Scientist: The target is a four helix bundle protein from Flavobacteriales, possibly just one domain of it, with this sequence: MPSIKFLKKEINNSIGEIIEDVYTWQLSNPNSDLKKSDLIIDKAISVFDDLILKIHKNRKEGKNNGFKIIKEDLNSAIVELNNSLSKLS

The binder is a nanobody that starts as: QVQLQESGGGLVQAGGSLRLSCAASGSSISDYSLGWYRQAPGKQRELVAHSESDGSPGYADSVKGRFTISRDNAKNTVYLQMNSLKPEDTAVYYCNAWRNNPDGPSATYWGQGTQVTVSS

Co-folded model of the target and the binder:
């Protein structure tokens, strides 16, 4: 089973990449209203915090398929966040 | 929690240079993404320079070749070197930092800003 440390790093890297993509968009779109792109950052941070809480809850309650479900939730959130990012254009 | 303090702003003639500093406390900046924003009166805030956590820099087209973002992890400080300044660079400049925090709530952090005024 993957370690908690490895899973946290994967979540952090994946969510961090989304946030960096938003900042790249903001650099390319000076003078654009930043509110929609800032909301994507806020959502990404919320997703990150929610997934970390799920890891801690799963650790307390035992395993089953908990880490697999958390990875699936991460992947789904990344798709949704990328869709939101694509709509900024 | 990170606290950010900007300094180095002031009045400068067009064509001049300034170096802004953003001193961080509470945590090391080595794991943070860092940015410099600016806001002129009556205009929207804009990102002018960004440094990814690995140090990779990015710049708005309006400042490329004139501004340089850099880090000094030993001093826990990020800099914005501003050369060939123009009146349109006049703004309050803000430092920003973010990182996800797996041991508590994640957030972004902002300084209170430093005024840069470029006269003709």
């Amino acid at each position: 089973m993957p370690s908690i440390k490895f899973l946290k790093k994967e979540i952090n890297n994946s969510i961090g990449e989304i946030i960096e993509d938003v900042y790249t968009w903001q650099l390319s779109n000076p003078n654009s209203d930043l509110k929609k792109s800032d909301l994507i950052i806020d959502k990404a941070i919320s997703v990150f915090d929610d997934l970390i809480l799920k890891i801690h809850k799963n650790r307390k309650e035992g395993k089953n398929n908990g880490f697999k479900i958390i990875k699936e939730d991460l992947n789904s959130a990344i798709v949704e966040l990328n869709n939101s990012l694509s709509k900024l254009s | 929690q990170v606290q950010l303090q900007e300094s180095g702003g002031g009045l400068v003639q067009a064509g001049g240079s300034l170096r802004l500093s953003c001193a961080a406390s509470g945590s090391s900046i080595s794991d943070y993404s860092l940015g410099w924003y600016r806001q002129a009166p009556g205009k929207q805030r804009e990102l002018v320079a960004h440094s990814e956590s690995d140090g990779s820099p990015g710049y708005a087209d309006s400042v490329k070749g004139r501004f340089t973002i850099s880090r000094d992890n030993a001093k826990n400080t990020v800099y914005l070197q501003m050369n060939s300044l123009k009146p349109e660079d006049t703004a309050v400049y803000y430092c920003n930092a973010w990182r996800n925090n797996p041991d508590g709530p994640s957030a972004t952090y902002w300084g209170q800003g430093t005024q840069v005024t470029v006269s003709s």

How does it sit?

Colleague: All structures and outcomes here are computed predictions, not assay measurements. Numbering runs sequentially along each chain, without an antibody scheme.

The binder's CDR3 lies against the target's helices. Its Trp98 rests on target Ile19 and Tyr23, Asn100 and Pro102 meet Phe48, and Ser106 hydrogen-bonds to Asp49. From CDR1 and CDR2, Ser33 and His50 hydrogen-bond to target Glu20, while the binder's Glu52 brings a like charge close to it. The framework takes part too: Tyr37 and Leu47 cover target Tyr23, Gln26, Leu27 and Leu34 between them, and Arg45 forms a salt bridge with target Asp38.

Scientist: Take N100F. The binder's Asn100 hydrogen-bonds to target Asn12 and leans on Phe48. What does a ring do there?

Colleague: It is predicted to be neutral, so the starting design remains the running best. Phe100 spreads over target Asn12, Ile15, Gly16, Ile19, Ile45 and Phe48, but the hydrogen bond goes, and binder Pro102 loses Phe48. The gains and losses may cancel.

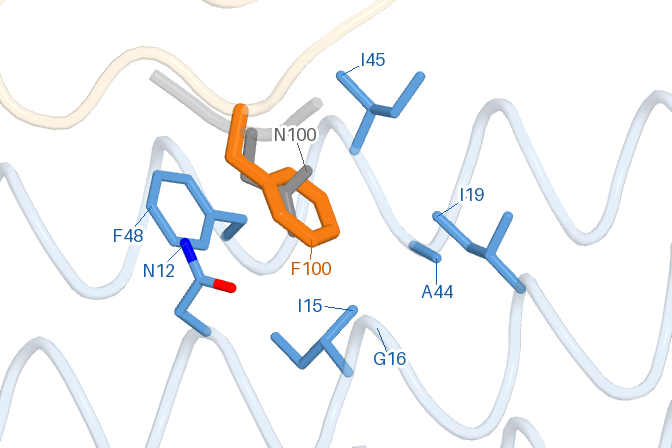
N100F beside target Ile15, Ile19, Ile45 and Phe48, with the old side chain gray, the new one orange and target residues blue. Each close-up shows one of several predicted models, with close polar atoms joined by dashes; the discussion ignores those that don't recur across predictions.

Scientist: What about H50L+Y59I+P102K? His50 bonds to target Glu20 and touches Tyr23, Tyr59 grazes Leu27, and Pro102 sits on Phe48.

Colleague: Predicted binding is greatly reduced, and the variant has no reliable placement on the target. Leucine cannot supply the histidine's hydrogen bond, which could matter, but the three mutations cannot be judged separately.

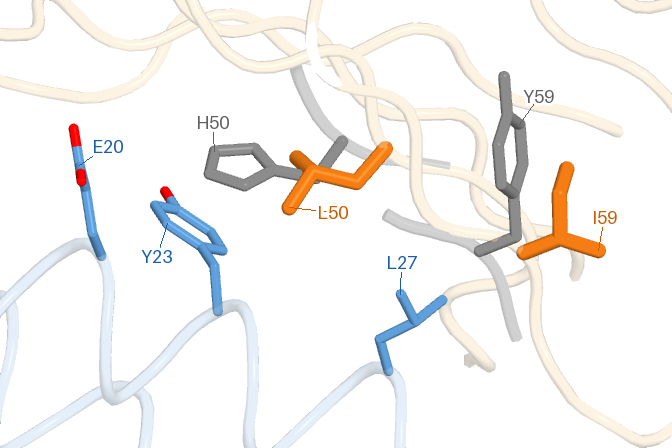
H50L and Y59I with target Glu20, Tyr23 and Leu27.

Scientist: In S33T+N100V+P105G, the original serine bonds to target Glu20, the asparagine meets Asn12 and Phe48, and the proline just brushes Asp49. How does that fare?

Colleague: It is expected to be a much weaker binder, with an uncertain pose. Trading proline for glycine might loosen CDR3, though either of the other mutations could be responsible.

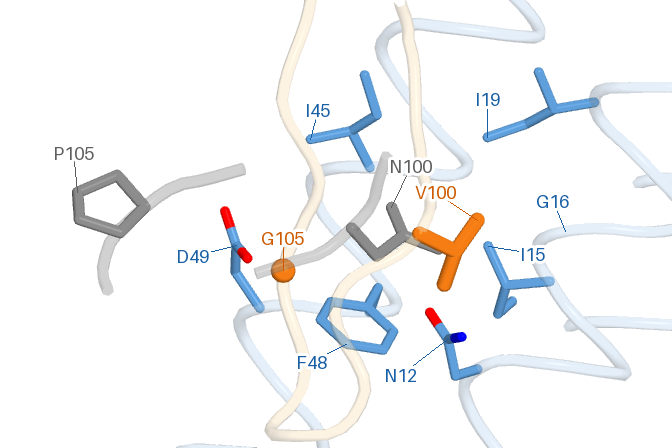
N100V and P105G laid onto the earlier design's pose, near target Asn12, Phe48 and Asp49.

Scientist: And W98A alone, where the tryptophan lies against target Ile19 and Tyr23?

Colleague: The modelled interaction gets weaker, and no dependable pose emerges. A methyl group presumably cannot cover the surface that the broad indole ring buries.

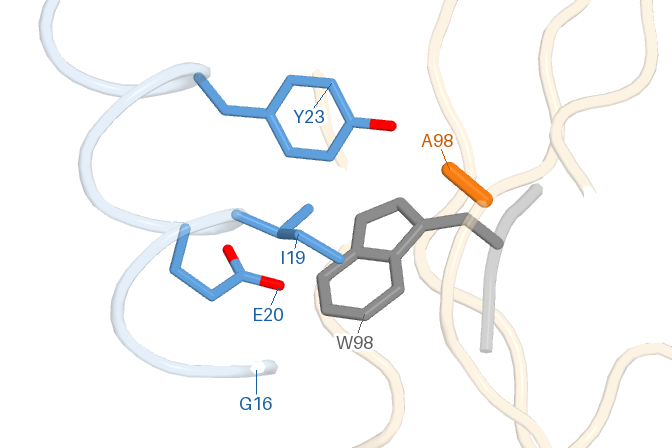
W98A with target Gly16, Ile19, Glu20 and Tyr23.

Scientist: Binder Asn101 makes only glancing contact with target Phe48 and Asp49. What happens with N101H?

Colleague: That mutation is predicted to be harmful, and the binder's position becomes uncertain. Such faint contacts don't explain it; an effect on loop shape is one possibility.

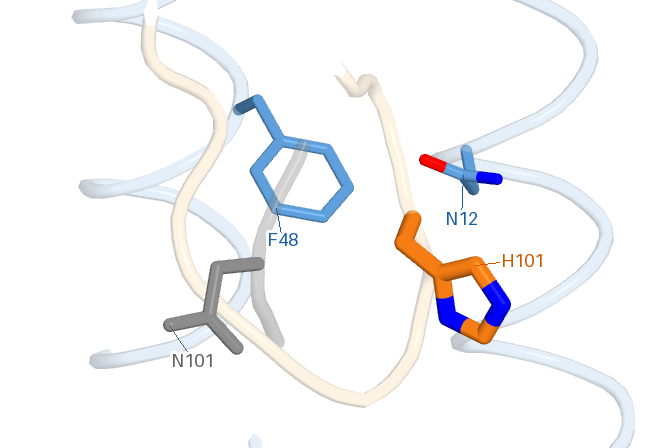
N101H laid onto the earlier design's pose, near target Asn12 and Phe48.

Scientist: H50W+W98V+P105R changes the histidine at target Glu20 and Tyr23, the tryptophan on Ile19 and Tyr23, and the proline skimming Asp49. What is the result?

Colleague: The set is predicted to be strongly deleterious, with no trustworthy pose. Shrinking Trp98 again is a plausible cause, given the alanine result, but the other mutations may contribute.

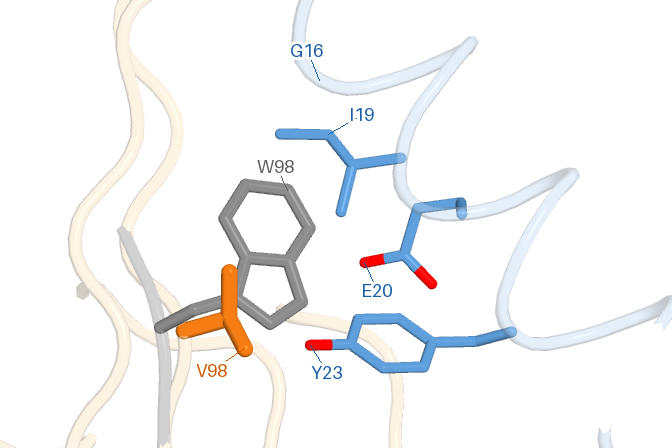
W98V laid onto the earlier design's pose, by target Ile19, Glu20 and Tyr23.

Scientist: Binder Ala107 only grazes target Ile45. What does A107G do?

Colleague: Predicted binding is improved, and this variant becomes the running best. Gly107 still just grazes Ile45, and binder Asn100 loses its hydrogen bond to target Asn12, so the contacts don't account for the gain. Glycine may let CDR3 adopt a more suitable backbone shape.

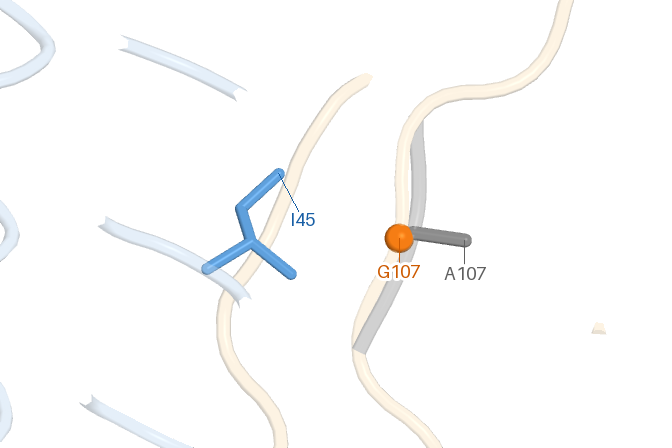
A107G next to target Ile45.

Scientist: Then G107T, at that same light contact with target Ile45?

Colleague: The modelled interaction gets far weaker, and the pose is no longer dependable. Glycine stays. With glycine ahead of alanine and threonine well behind glycine, I infer either limited room or a backbone conformation that tolerates side chains poorly.

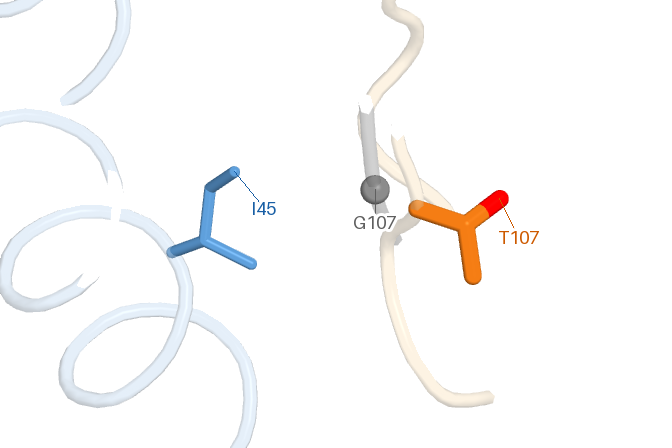
G107T next to target Ile45.

Scientist: In the running best, Asn100 rests on target Phe48. How about N100L?

Colleague: It is expected to be a much stronger binder, and Leu100 is carried forward with Gly107. The leucine nestles against target Ile15, Ile19, Ile45 and Phe48, and binder Tyr37 gains contact with Tyr23. Leucine is close to asparagine in size but nonpolar, which probably suits this hydrophobic patch. Phenylalanine brought no gain, so shape may count too, although that variant still had Ala107.

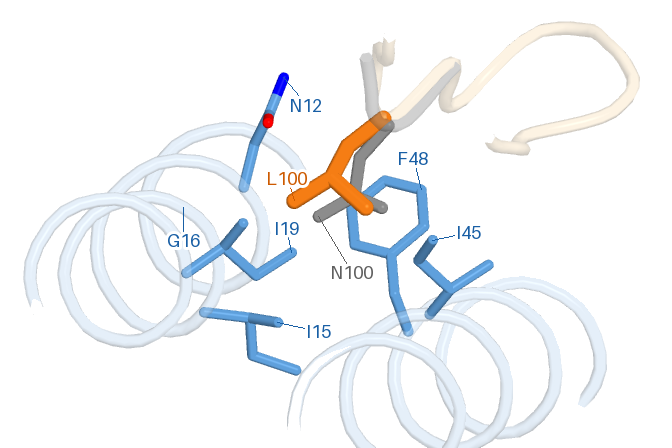
N100L among target Ile15, Ile19, Ile45 and Phe48.

Scientist: Binder Ser53 in CDR2 has no consistent contact with the target. Does S53T matter?

Colleague: Predicted binding is essentially unchanged, and the running best keeps serine. Thr53 makes no lasting contact either, which likely explains the indifference. Binder Tyr37 loses target Tyr23 at no evident cost.

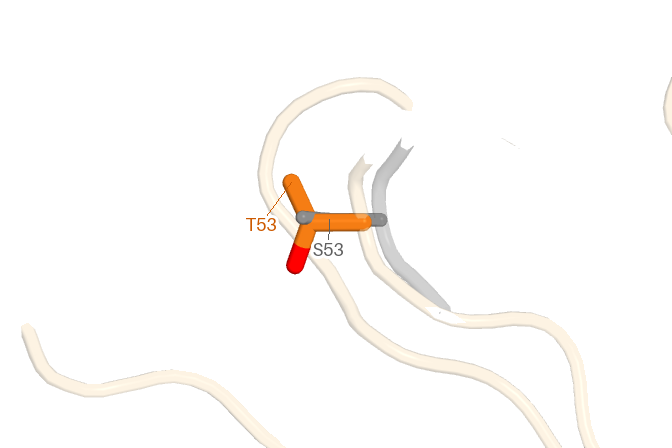
S53T, with no target residue close enough to be drawn.

Scientist: What of L100Q, replacing the leucine that touches target Ile15, Ile19, Ile45 and Phe48?

Colleague: It is predicted to be very harmful. Gln100 hydrogen-bonds to target Asn12 and to the backbone of Asn12 and Gly16, and still touches Ile15 and Phe48. But it gives up Ile19 and Ile45, and binder Tyr37 loses Tyr23. Polar groups must shed water to enter an interface, and these bonds apparently cannot repay that cost and the lost packing.

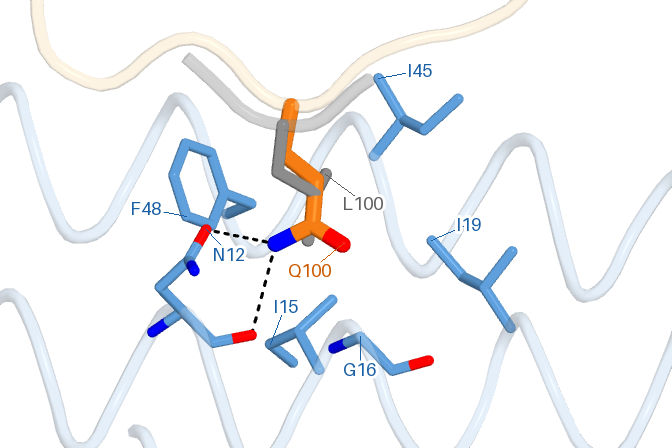
L100Q with target Asn12, Ile15, Gly16, Ile19, Ile45 and Phe48.

Scientist: Binder Pro102 lies on target Phe48. What does P102V bring?

Colleague: That swap is predicted to be harmless but no better, so it is not adopted here. Val102 keeps Phe48 and reaches target Lys8, while binder His50 regains its hydrogen bond to Glu20. Either small nonpolar residue seems adequate.

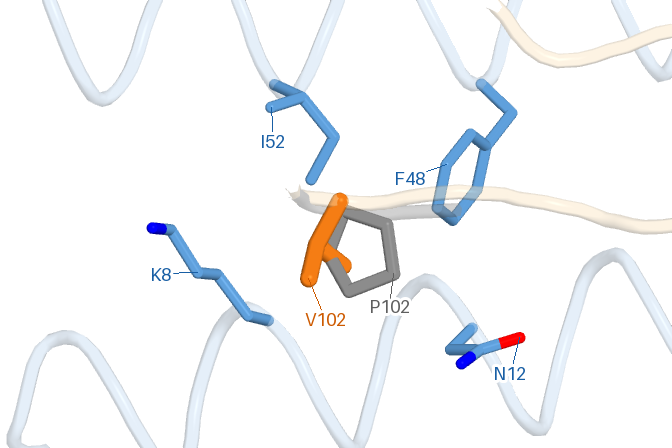
P102V near target Lys8, Asn12, Phe48 and Ile52.

Scientist: And D54S? That CDR2 aspartate has no regular partner on the target.

Colleague: The modelled interaction stays about the same, and so does the running best. Ser54 finds no partner either, so the charge there probably matters little. Elsewhere, binder Thr108 settles on target Ile45 and Tyr37 slips off Tyr23.

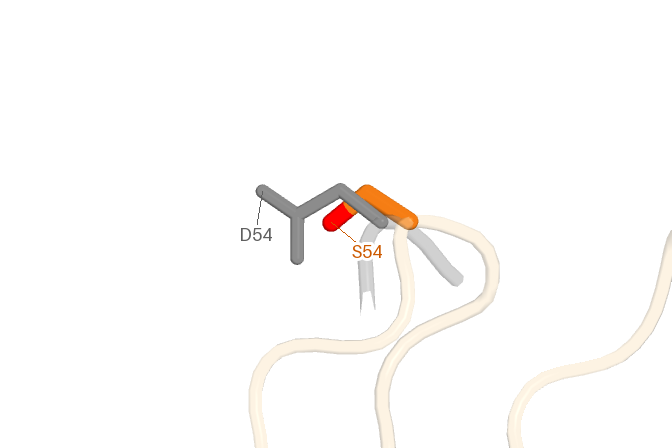
D54S, with no target residue near enough to show.

Scientist: Consider S33K+W98F+S106N. Ser33 bonds to target Glu20, Trp98 now covers Ile19, Glu20 and Tyr23, and Ser106 bonds to Asp49.

Colleague: Together they are predicted to be neutral, and none is kept. Lys33 leans on target Tyr23, Phe98 shifts to cover Ile19, Ile41 and Ile45, and Asn106 preserves the bond to Asp49. Binder Tyr37 loses Tyr23, Leu100 loses Ile19, and a hydrogen bond from binder Asn96 to Tyr23 disappears. Another aromatic ring seems workable at 98, at least in this company.

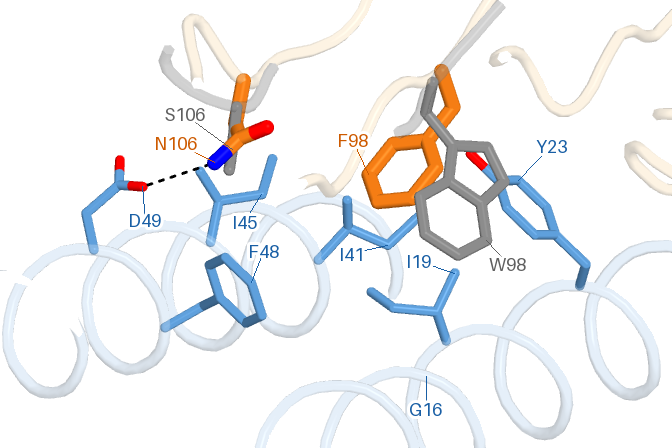
W98F and S106N with target Ile19, Tyr23, Ile41, Ile45 and Asp49.

Scientist: How does L100H fare, in place of the leucine against target Ile15, Ile19, Ile45 and Phe48?

Colleague: Predicted binding is sharply reduced. His100 hydrogen-bonds to target Asn12, including its backbone, and retains Phe48, but leaves the isoleucines. Binder Trp98 also loses Glu20, and Tyr37 loses Tyr23. As with glutamine, polar bonds look like a poor exchange for filling the hydrophobic patch.

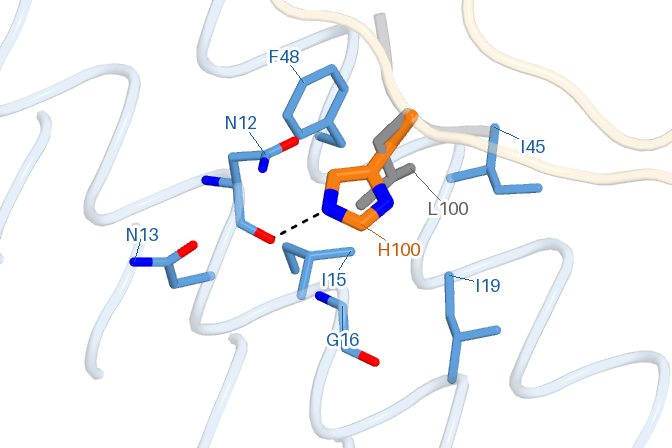
L100H with target Asn12, Ile15, Ile19, Ile45 and Phe48.

Scientist: Binder Ser106 hydrogen-bonds to target Asp49. What does S106R give?

Colleague: This variant is expected to be a weaker binder. Arg106 does form a salt bridge with Asp49 and lies against Phe48, while binder Pro102 gains target Ile52 and Tyr37 loses Tyr23. Those contacts don't readily explain the decline. Perhaps immobilizing and desolvating a long, charged side chain costs more than the bridge returns.

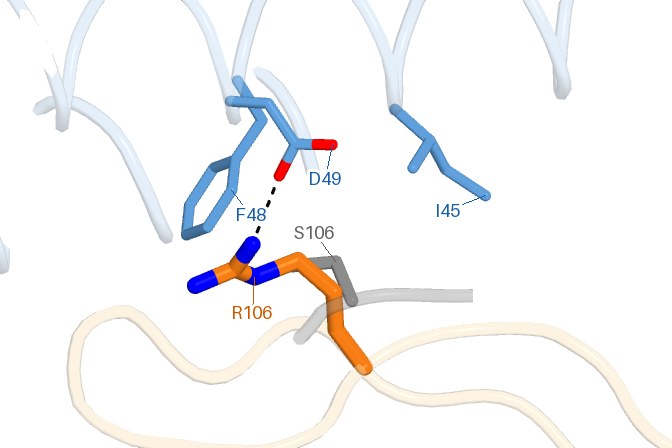
S106R beside target Ile45, Phe48 and Asp49.

Scientist: What about S33G+P102V+T108V? The serine bonds to target Glu20, the proline rests on Phe48, and the threonine lightly touches Ile41 and Ile45.

Colleague: The combination is predicted to be beneficial, and all three mutations enter the running best. Gly33 has no stable contact, but binder His50 picks up its bond to target Glu20. Val102 touches Lys8 and Phe48, and Val108 skims Tyr23, Ile41 and Ile45. P102V alone was neutral, which suggests a role for the other mutations or their combination. Valine may suit those isoleucines better than threonine does, but no variant isolates that.

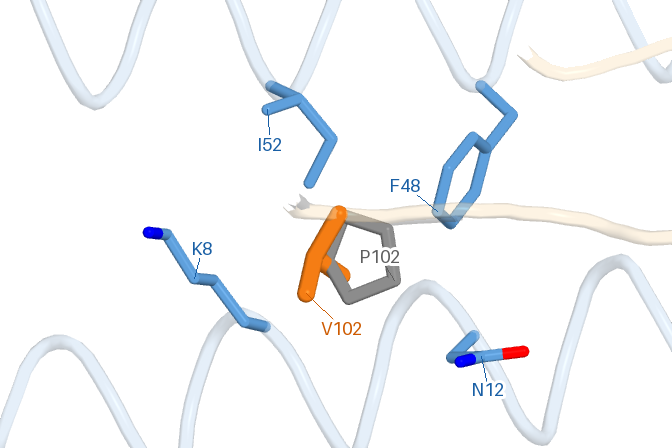
P102V with target Lys8, Asn12, Phe48 and Ile52.

Scientist: And S53R+W98D+S106N? Ser53 now just reaches target Glu20, Trp98 spans Gly16, Ile19, Glu20 and Tyr23, and Ser106 bonds to Asp49.

Colleague: The modelled interaction gets much weaker. Arg53 still only brushes Glu20, and Asn106 keeps the Asp49 bond while touching Phe48. Asp98 contacts and hydrogen-bonds to Tyr23, but abandons Gly16 and Ile19 and puts a negative charge near Glu20. Binder Leu100 also loses target Ile45. Repulsion and lost aromatic packing make W98D the likeliest cause, though it is not tested alone.

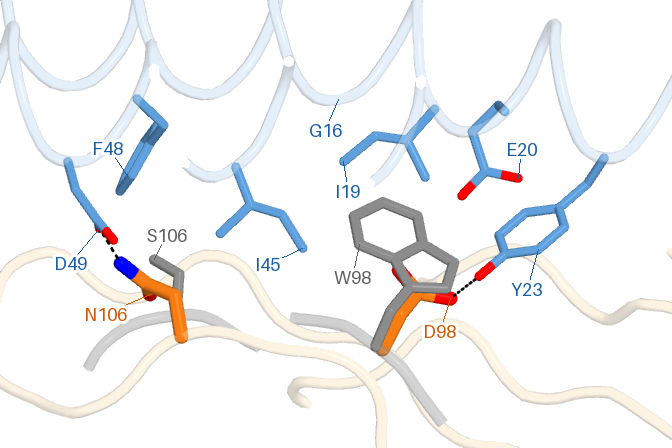
W98D and S106N with target Ile19, Glu20, Tyr23, Phe48 and Asp49.

Scientist: Which design is best overall?

Colleague: The one carrying S33G+N100L+P102V+A107G+T108V. Its predicted binding is greatly improved over the start, and its interface is modelled with confidence. Its sequence is: QVQLQESGGGLVQAGGSLRLSCAASGSSISDYGLGWYRQAPGKQRELVAHSESDGSPGYADSVKGRFTISRDNAKNTVYLQMNSLKPEDTAVYYCNAWRLNVDGPSGVYWGQGTQVTVSS

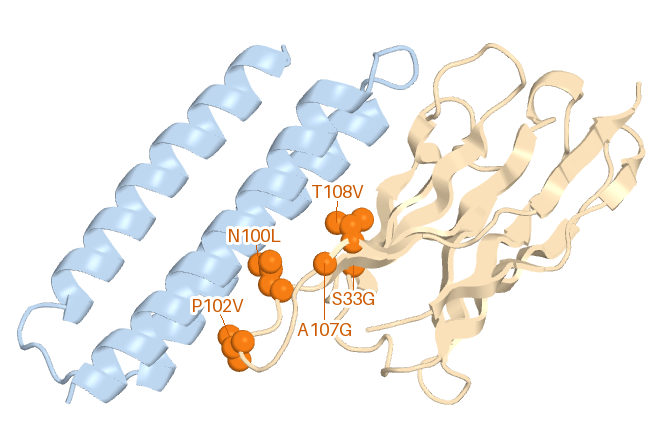
The whole final complex, with the target pale blue, the binder pale orange and side chains that differ from the start as orange spheres.

Scientist: So what does this target want from a binder?

Colleague: The predictions favor nonpolar coverage from CDR3. That means leucine at binder position 100 against target Ile15, Ile19, Ile45 and Phe48, and an aromatic ring at 98, with tryptophan spanning Ile19 and Tyr23. Valine or proline suits 102 beside Phe48, serine at 106 supplies a compact hydrogen bond to Asp49, and glycine is preferred at 107.

Around that core, binder His50 bonds to target Glu20, Asn96 to Tyr23 and Tyr37 to Gln26, while Leu47 covers Tyr23, Gln26 and Leu27. None of those binder residues is tested alone, so their individual importance is uncertain.

The predictions disfavor polar side chains at 100, small or acidic ones at 98, histidine at 101, arginine at 106 and threonine at 107. Above all, they favor keeping the hydrophobic patch filled over trading that packing for extra hydrogen bonds.